# Reshaping a nanobody against an acylphosphatase

The target is an acylphosphatase from the PVC group of bacteria, a type of small enzyme that hydrolyses acyl phosphates. The site centres on the strand running from Glu75 to Pro80, with Phe9, Arg37 and Arg43 on other strands and Glu52 and Leu56 on a nearby helix.

Target sequence: MDLRRMTVFFSGRVQGVGFRYTAEALAERFRVTGFVRNLPDGRVELVAEGPEPELLSFLRAIESSRLGRYIQGKEVIWGPSTGEFSHFTIRYDTG

Starting nanobody: QVQLQESGGGLVQAGGSLRLSCTVSGRTSNTIAMGWFRQAAGKGREFVAAMFVNNGRTYHTDSVKGRFTISKDSAKNTMYLQMNSLKPEDTAVYYCAHQARDDSSSYYGYKINWGQGTQVTVSS

Computed backbone of the complex, before any changes:
Amino acid sequence: MDLRRMTVFFSGRVQGVGFRYTAEALAERFRVTGFVRNLPDGRVELVAEGPEPELLSFLRAIESSRLGRYIQGKEVIWGPSTGEFSHFTIRYDTG
Amino acid sequence: QVQLQESGGGLVQAGGSLRLSCTVSGRTSNTIAMGWFRQAAGKGREFVAAMFVNNGRTYHTDSVKGRFTISKDSAKNTMYLQMNSLKPEDTAVYYCAHQARDDSSSYYGYKINWGQGTQVTVSS
Repeated sequence: MDLRRMTVFFSGRVQGVGFRYTAEALAERFRVTGFVRNLPDGRVELVAEGPEPELLSFLRAIESSRLGRYIQGKEVIWGPSTGEFSHFTIRYDTG
Repeated sequence: QVQLQESGGGLVQAGGSLRLSCTVSGRTSNTIAMGWFRQAAGKGREFVAAMFVNNGRTYHTDSVKGRFTISKDSAKNTMYLQMNSLKPEDTAVYYCAHQARDDSSSYYGYKINWGQGTQVTVSS
């Protein structure tokens, strides 16, 4: 089982709609760690590490949730897991 | 399937600049994104910057925002990373990365191809 990292940039009307809260709640259903945050340009960045099937299922759960109607696009960058996260959290812009 | 050749690494003093190049050859029709990762000694390979083919959008990790700029010259099939205001913590092997739709794998839908890497060393 290979641990992977996905960095996802969601675009659309994704801020101010409970995106980060919903993503954090959904993450508890999967073997994933990482964070989600708003970007200054109006997008949402989500970074997640875990087994790739879990990551894909987590991503699908986000898109199938009430958030799906607000997502106009996404870009995914895949890479190796770093193991730097112990849980999935919300981060804020200034961090 | 694709070949990636990095160049432009070297030794530079803190505050200095370098421009990395990645020349891409081979099949590129299924490309999703091109980008840069780096690996410092004793650490995992981490994301630095990427550019998406479909819309030209670029992304940079927080620690390099405002200092690094990813760009491309499509006529030369070359992607660049302009690195300004370099810091000792930027010291790493920098890898060009090619992310493509994986026609041979139904489980993942993508694959990543890596260059050989180019060393960047920033002295204080």

Numbering runs sequentially along each chain and follows no antibody scheme. Every structure and every effect on binding here is computed, not measured.

At the outset, the nanobody's Phe37, Phe47, Ala50 and Phe52 surround the target's Ile77. Its CDR2 loop also reaches the target's Glu75, while CDR3 rests on Trp78. All replacements are in the binder, and each step is made on the current lead, the best design so far, and compared with it.

## CDR2 and CDR3 along the strand

What happens when CDR2 receives p.Phe52Pro, p.Arg57Lys and p.Tyr59Arg? The variant underperforms in silico, and no reliable binding arrangement emerges. Phe52 had covered the target's Glu75, Val76 and Ile77, and Tyr59 its Phe9, Arg43 and Glu75. Both rings are gone, and positions 57 and 59 now both carry positive charge where Arg57 already sat near the target's Arg43. Lost packing or repulsion could be responsible.

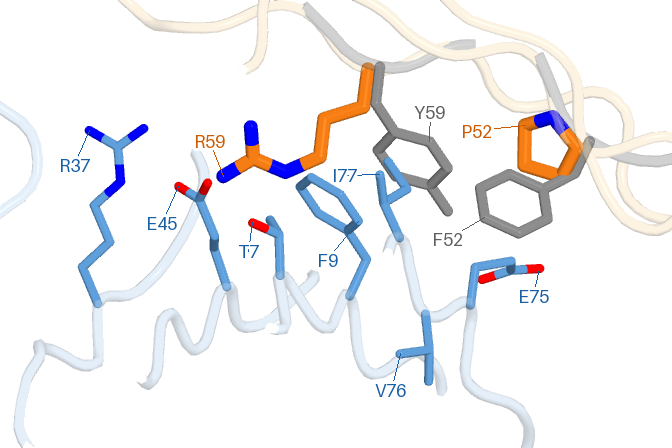
The p.Tyr59Arg and p.Phe52Pro replacements are overlaid on the earlier pose, with old side chains gray, new ones orange and target residues, including Phe9, Glu75 and Ile77, blue. Throughout, dashed lines are the polar contacts of just the one model drawn; the text counts only contacts that most of the models share.

How does the design respond to p.Arg57Trp, p.Tyr108Trp and p.Tyr110Glu? Predicted affinity is lower, and the complex cannot be placed with confidence. Tyr110 had lain against the target's Glu52 and Trp78, so glutamate may both lose packing and meet a like charge. The bulky tryptophans are also suspects, replacing an arginine near the target's Arg43 and a tyrosine that grazed its Leu56.

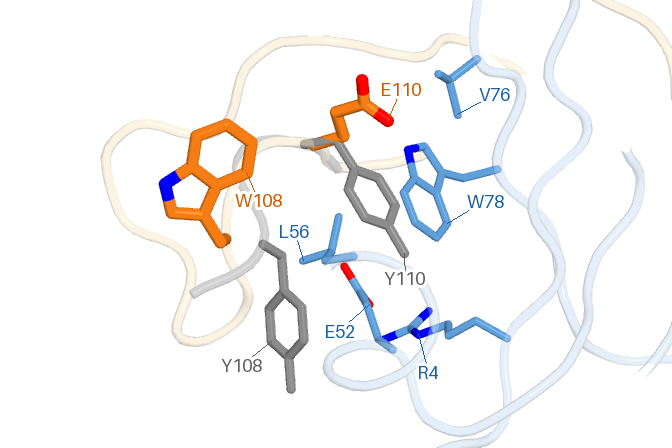
An overlay on the earlier pose shows p.Tyr110Glu and p.Tyr108Trp near the target's Glu52, Leu56 and Trp78.

What about p.Asn55Leu, p.Tyr108Thr and p.Ile112Val? Predicted affinity is essentially unchanged. Leucine cannot keep Asn55's hydrogen bond to the target's Glu75, and Val112 only brushes the Trp78 that isoleucine packed against. The binder's Gln99 and Tyr110 also lose some packing, while Thr108 gains contact with the target's Glu52. Either these changes offset one another or they matter little here.

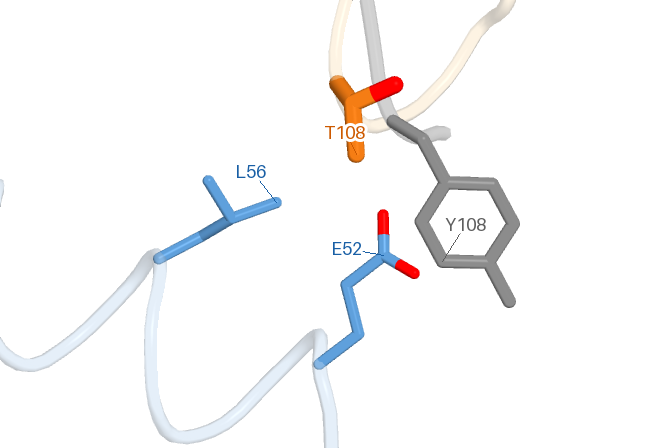
The p.Tyr108Thr replacement is shown beside the target's Glu52 and Leu56.

Where do p.Asn55Asp, p.Tyr59Trp and p.Tyr108Phe take us? This combination underperforms in silico and yields no dependable pose. Aspartate puts a negative charge where asparagine had bonded to the target's Glu75, a plausible source of repulsion. The larger ring at 59 and the missing hydroxyl at 108 cannot be judged separately.

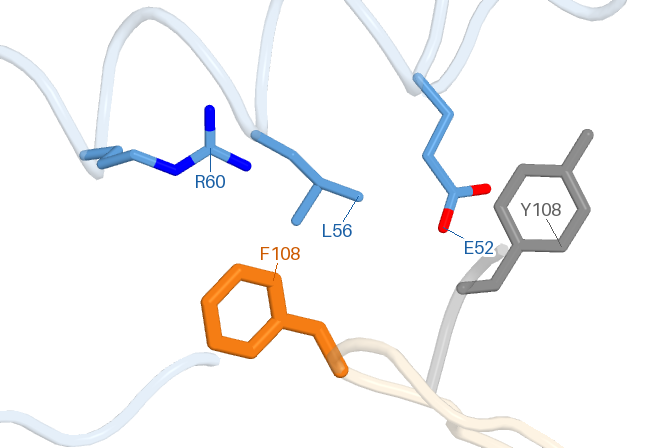
Laid onto the earlier pose, p.Tyr108Phe appears with the target's Glu52, Leu56 and Arg60.

## Around the target's Ile77 and Glu75

What follows from p.Ala33Leu, p.Ala50Val and p.Tyr59Ala? Predicted affinity is much higher, and this becomes the current lead. Ala33 had no lasting contact, whereas leucine reaches the target's Ile77, and Val50 brings more nonpolar surface to that same residue. Ala59 still touches the target's Phe9 but gives up Arg43 and Glu75. A snugger hydrophobic enclosure of Ile77 is a reasonable explanation, though the gain belongs to the three replacements together.

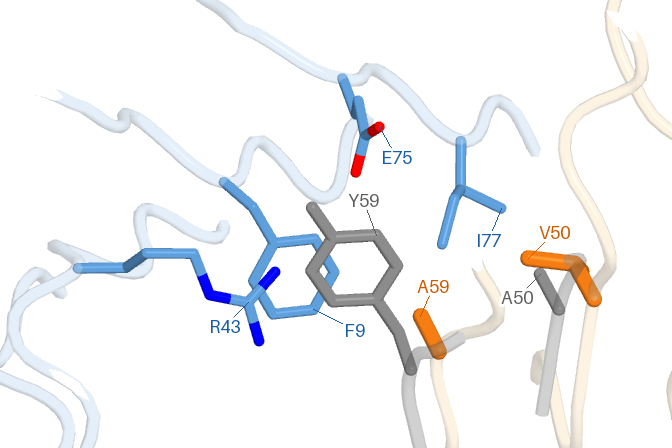
The p.Tyr59Ala and p.Ala50Val replacements are drawn with the target's Phe9, Arg43, Glu75 and Ile77.

Does p.Tyr107Ala make a difference? The variant performs about as well as the current lead in silico, and the tyrosine stays. Neither side chain holds a steady contact with the target, so in this arrangement of CDR3 there seems to be little to lose.

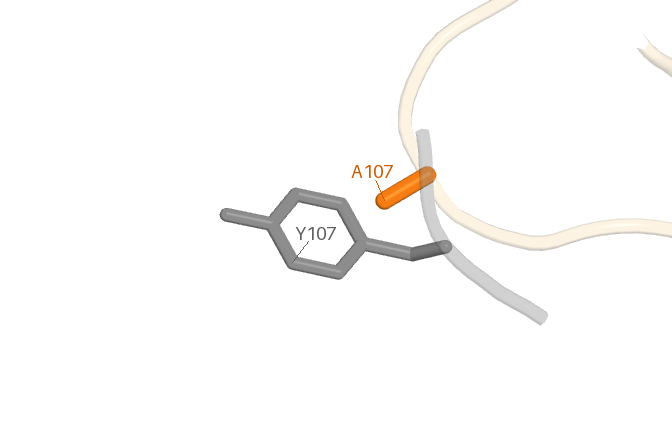
The p.Tyr107Ala replacement is shown with no target residue close enough to draw.

And p.Asn55His? Predicted affinity stays level, so the current lead stands. Histidine, like asparagine, can donate a hydrogen bond, and it keeps the one to the target's Glu75. The ring appears to do the same job as the amide.

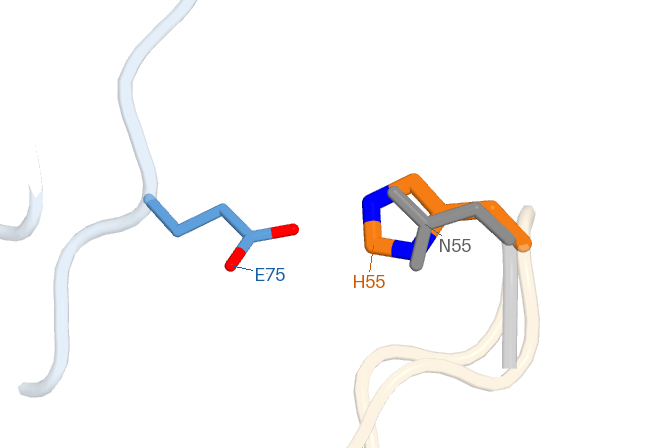
The p.Asn55His replacement is shown next to the target's Glu75.

What do p.Val50Gly, p.Phe52Glu and p.Tyr110Trp do together? They underperform by a wide margin in silico, leaving the pose uncertain. Glycine removes a side chain that packed against the target's Ile77, and glutamate puts an acid where Phe52 covered Ile77 and the acidic Glu75. Either could be costly, as could enlarging the ring that lay on the target's Glu52 and Trp78.

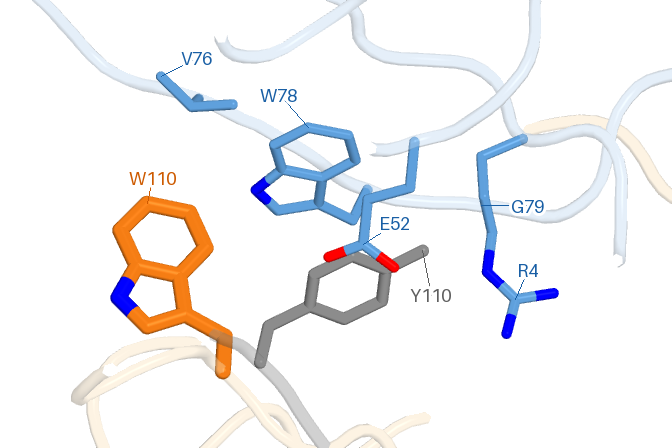
Superimposed on the earlier pose, p.Tyr110Trp is drawn near the target's Arg4, Glu52 and Trp78.

## The helix side and the flanks of the strand

What is the effect of p.Tyr108Met alone? It outperforms the current lead in silico and takes its place. Methionine actually makes less contact with the target's Leu56 than tyrosine did. The gains lie next door: the binder's Tyr107, previously idle, now packs against the target's Glu52 and Leu56, and Tyr110 gains a backbone hydrogen bond with that glutamate. A slimmer, flexible side chain may let CDR3 settle differently against the helix.

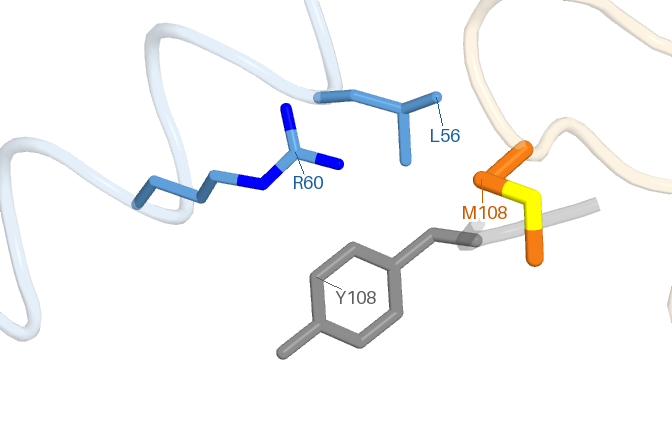
The p.Tyr108Met replacement appears with the target's Leu56 and Arg60.

How do p.Asn55Thr, p.Arg57Asn and p.Tyr110Val fare? Predicted affinity is higher, and all three enter the current lead. By now Asn55 has drifted out of steady contact, and Arg57 forms a salt bridge with the target's Glu75. Thr55 and Asn57 both hydrogen-bond to that glutamate instead, and Asn57 also packs against it.

In CDR3, Val110 stays on the target's Trp78 but drops the tyrosine's backbone hydrogen bonds with Arg4 and Glu52. The binder's Met108 now packs against that Glu52 and makes a backbone hydrogen bond with it. Elsewhere, Ala59 regains the target's Phe9, the binder's Phe37 and Phe47 lose some packing, and its Lys65 moves away from the target's like-charged Arg43. Short polar groups seem to suit Glu75, but no single replacement can claim the gain.

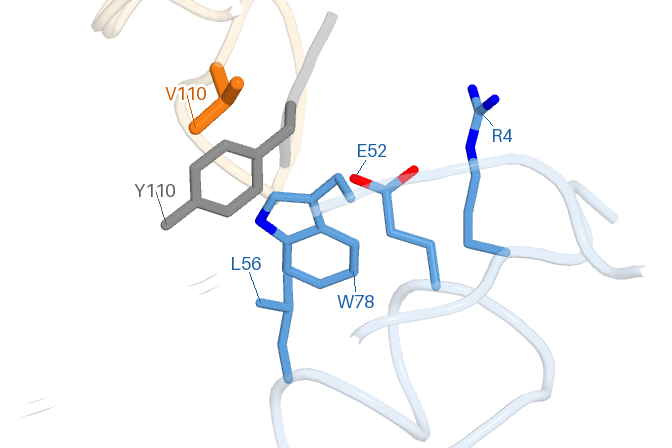
The p.Tyr110Val replacement is shown among the target's Arg4, Glu52, Leu56 and Trp78.

What comes of p.Ala59Trp? Predicted affinity hardly moves, and alanine is retained. Where alanine touched only the target's Phe9, tryptophan also reaches Leu39 and Arg43 and hydrogen-bonds to Glu75. These contacts do not explain the flat result, a reminder that touching more of the target need not improve a design.

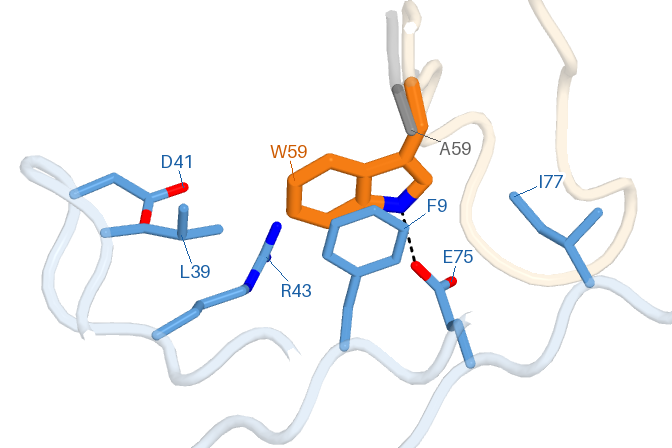
The p.Ala59Trp replacement is drawn with the target's Phe9, Leu39, Arg43 and Glu75.

## Binder position 52 and its surroundings

What does p.Phe52Val do on its own? Predicted affinity is far lower. The phenyl ring spanned the target's Glu75, Val76 and Ile77, whereas valine only skims Glu75. The binder's Thr55 loses its hydrogen bond to Glu75, and Met108 loses its hold on the target's Glu52. New contacts, including a salt bridge from the binder's Lys65 to the target's Asp41, do not compensate. The ring may steady the whole binder on the strand.

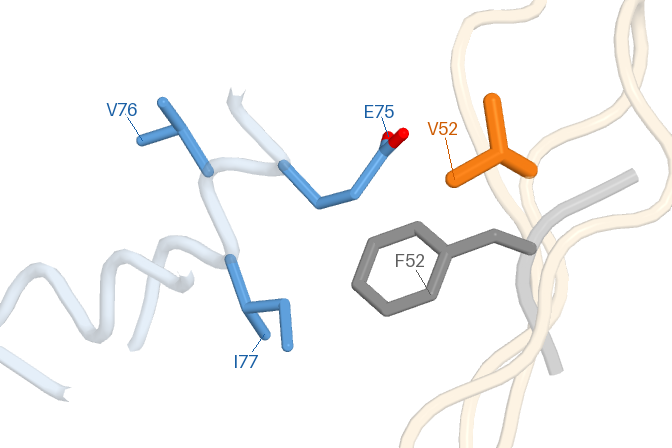
The p.Phe52Val replacement is shown against the target's Glu75, Val76 and Ile77.

And with p.Phe52Ile instead? This too underperforms badly in silico, with no trustworthy pose. Isoleucine is nonpolar and larger than valine, yet it is still branched and shorter than phenylalanine. Hydrophobicity alone seems insufficient, and covering the target's Glu75 through Ile77 probably takes the ring's reach and flat face.

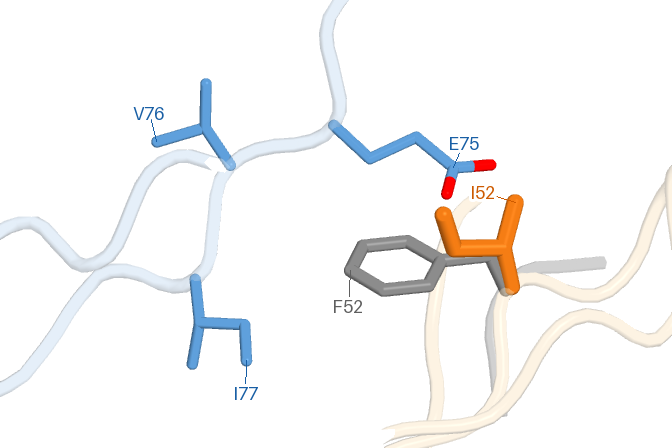
On the earlier pose, p.Phe52Ile is overlaid beside the target's Glu75, Val76 and Ile77.

What if p.Phe52Ile comes with p.Val50Ala and p.Met108Tyr? Predicted affinity is again far below the current lead's. Ile52 reaches only the target's Glu75, and Ala50 scarcely meets Ile77, so the enclosure thins. Tyr108 keeps the backbone hydrogen bond with the target's Glu52 but shifts its packing from Glu52 and Trp78 to Leu56. The binder's Thr55 and Tyr107 lose contacts too. Since Ile52 alone causes a large drop, the cost of the two reversions is unclear.

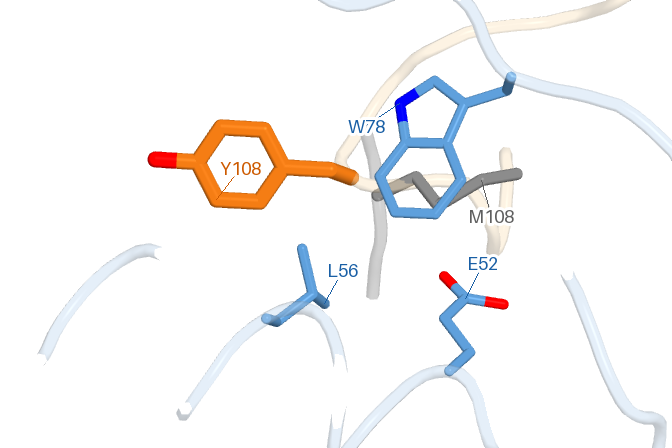
The p.Met108Tyr replacement appears with the target's Glu52, Leu56 and Trp78.

## The target's Trp78 and the residues beside it

How does p.Gln99Leu compare? It underperforms heavily in silico, and the binder has no well-defined position. Gln99 both packed against the target's Trp78 and hydrogen-bonded to its backbone. Leucine is similar in size but has no polar side-chain group, which suggests that this bond to the strand is an important anchor.

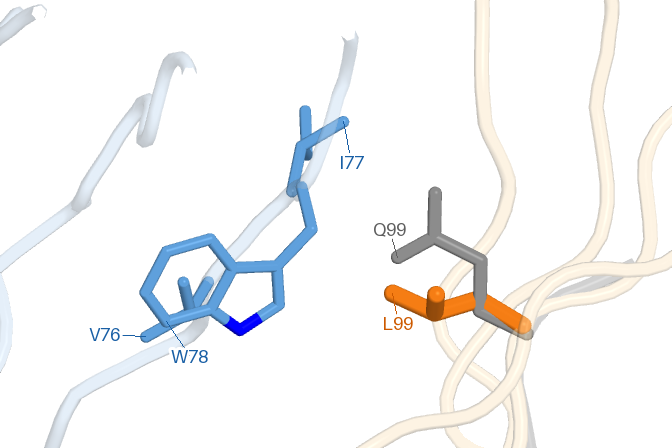
Placed on the earlier pose, p.Gln99Leu is shown with the target's Val76, Ile77 and Trp78.

What results from p.Leu33Ile, p.Phe52Arg and p.Thr55Asn? Predicted affinity falls steeply, with no convincing pose. Arginine might be expected to pair with the target's Glu75, but it also puts a charge where the ring covered nonpolar Val76 and Ile77. That is the likeliest problem, although the altered branching at 33, beside Ile77, and the change of Glu75's partner at 55 may contribute.

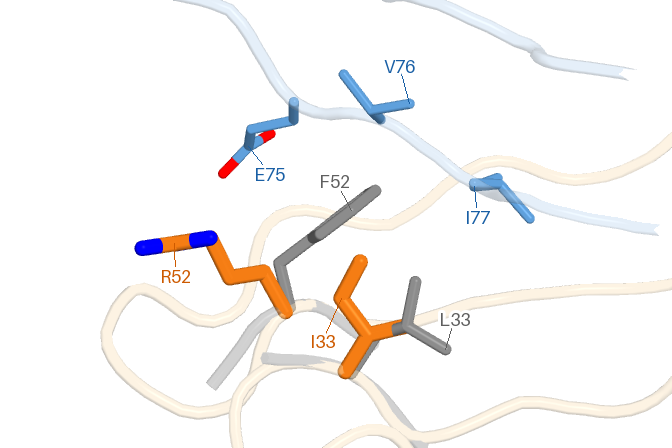
The p.Phe52Arg and p.Leu33Ile replacements are overlaid on the earlier pose near the target's Glu75, Val76 and Ile77.

How about p.Leu33Phe, p.Phe52Leu and p.Tyr107Phe? The design underperforms markedly in silico, and its placement is unresolved. The first two swap ring and aliphatic chain beside the target's Ile77, preserving composition but probably not fit. The third takes the hydroxyl from a tyrosine lying on the target's Glu52, Pro53 and Leu56, and its share of the loss is unknown.

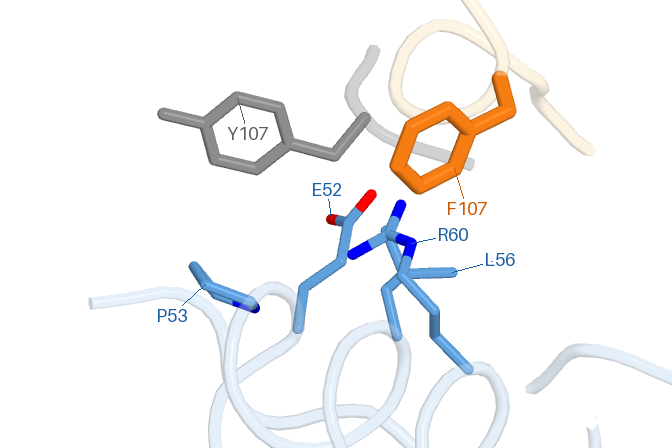
Set onto the earlier pose, p.Tyr107Phe is drawn with the target's Glu52, Pro53, Leu56 and Arg60.

What do we get from p.Ala59Val, p.Gln99Ala and p.Ile112Leu? Predicted affinity is much lower, and no pose is secure. Alanine at 99, like leucine earlier, lacks the amide that bonds to the backbone of the target's Trp78, which may be explanation enough. Leu112 reshapes another contact with Trp78, and Val59 adds branching beside the target's Phe9, but neither is tested alone.

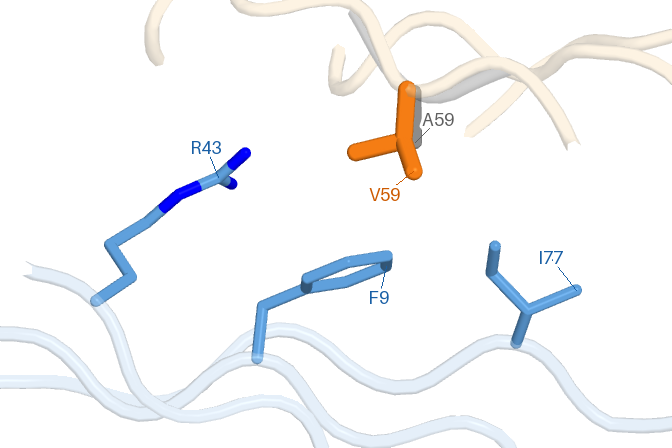
An overlay on the earlier pose shows p.Ala59Val near the target's Phe9, Arg43 and Ile77.

What happens with p.Phe52Trp, p.Asn57Val and p.Ser106Pro? The variant greatly underperforms in silico and finds no clear binding mode. Tryptophan is aromatic but may be too large for the spot over the target's Glu75 to Ile77. Valine cannot make Asn57's hydrogen bond to Glu75, and proline could distort CDR3 even though Ser106 had no stable target contact. These causes cannot be separated.

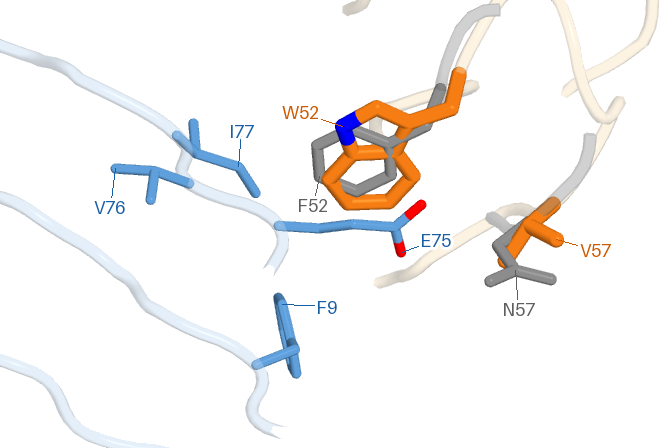
The p.Phe52Trp and p.Asn57Val replacements are laid onto the earlier pose with the target's Phe9, Glu75, Val76 and Ile77.

## The interface as a whole

The best design overall carries p.Ala33Leu, p.Ala50Val, p.Asn55Thr, p.Arg57Asn, p.Tyr59Ala, p.Tyr108Met and p.Tyr110Val. It far outperforms the starting nanobody in silico, and its interface is predicted with confidence.

Its sequence: QVQLQESGGGLVQAGGSLRLSCTVSGRTSNTILMGWFRQAAGKGREFVAVMFVNTGNTAHTDSVKGRFTISKDSAKNTMYLQMNSLKPEDTAVYYCAHQARDDSSSYMGVKINWGQGTQVTVSS

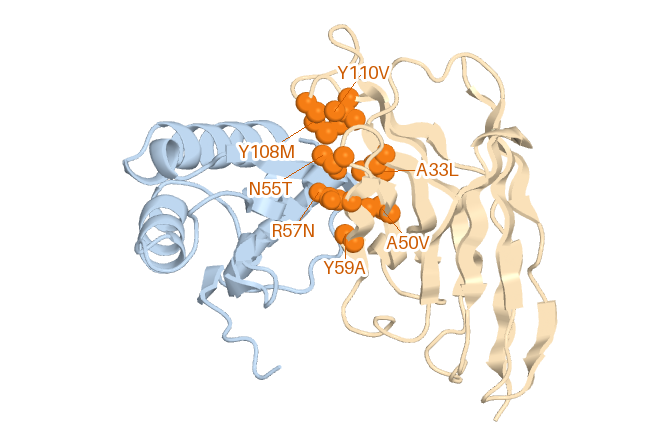
The whole final complex is shown with the target pale blue, the binder pale orange and side chains that differ from the start as orange spheres.

The predictions favor a nonpolar enclosure for the target's Ile77, built from the binder's Leu33, Phe37, Phe47, Val50 and Phe52. They most clearly favor keeping Phe52 across the strand and Gln99 bonded to the backbone of the target's Trp78. The binder's Met108, Val110 and Ile112 pack against that tryptophan, and its Trp114 meets the target's Pro80.

On the flanks, the favored design offers the target's Glu75 short hydrogen-bond donors at 55 and 57, and its Arg37 a salt bridge from Asp62. Flexible methionine at 108 is preferred to tyrosine, apparently helping Tyr107 reach the helix. Position 59, by the target's Phe9, accepts alanine or tryptophan about equally.

The predictions argue most firmly against trading Phe52 for a branched aliphatic residue or removing the amide of Gln99. With less certainty, because these changes come only in combinations, they also disfavor shrinking position 50 and placing acidic side chains near the target's Glu75 or Glu52.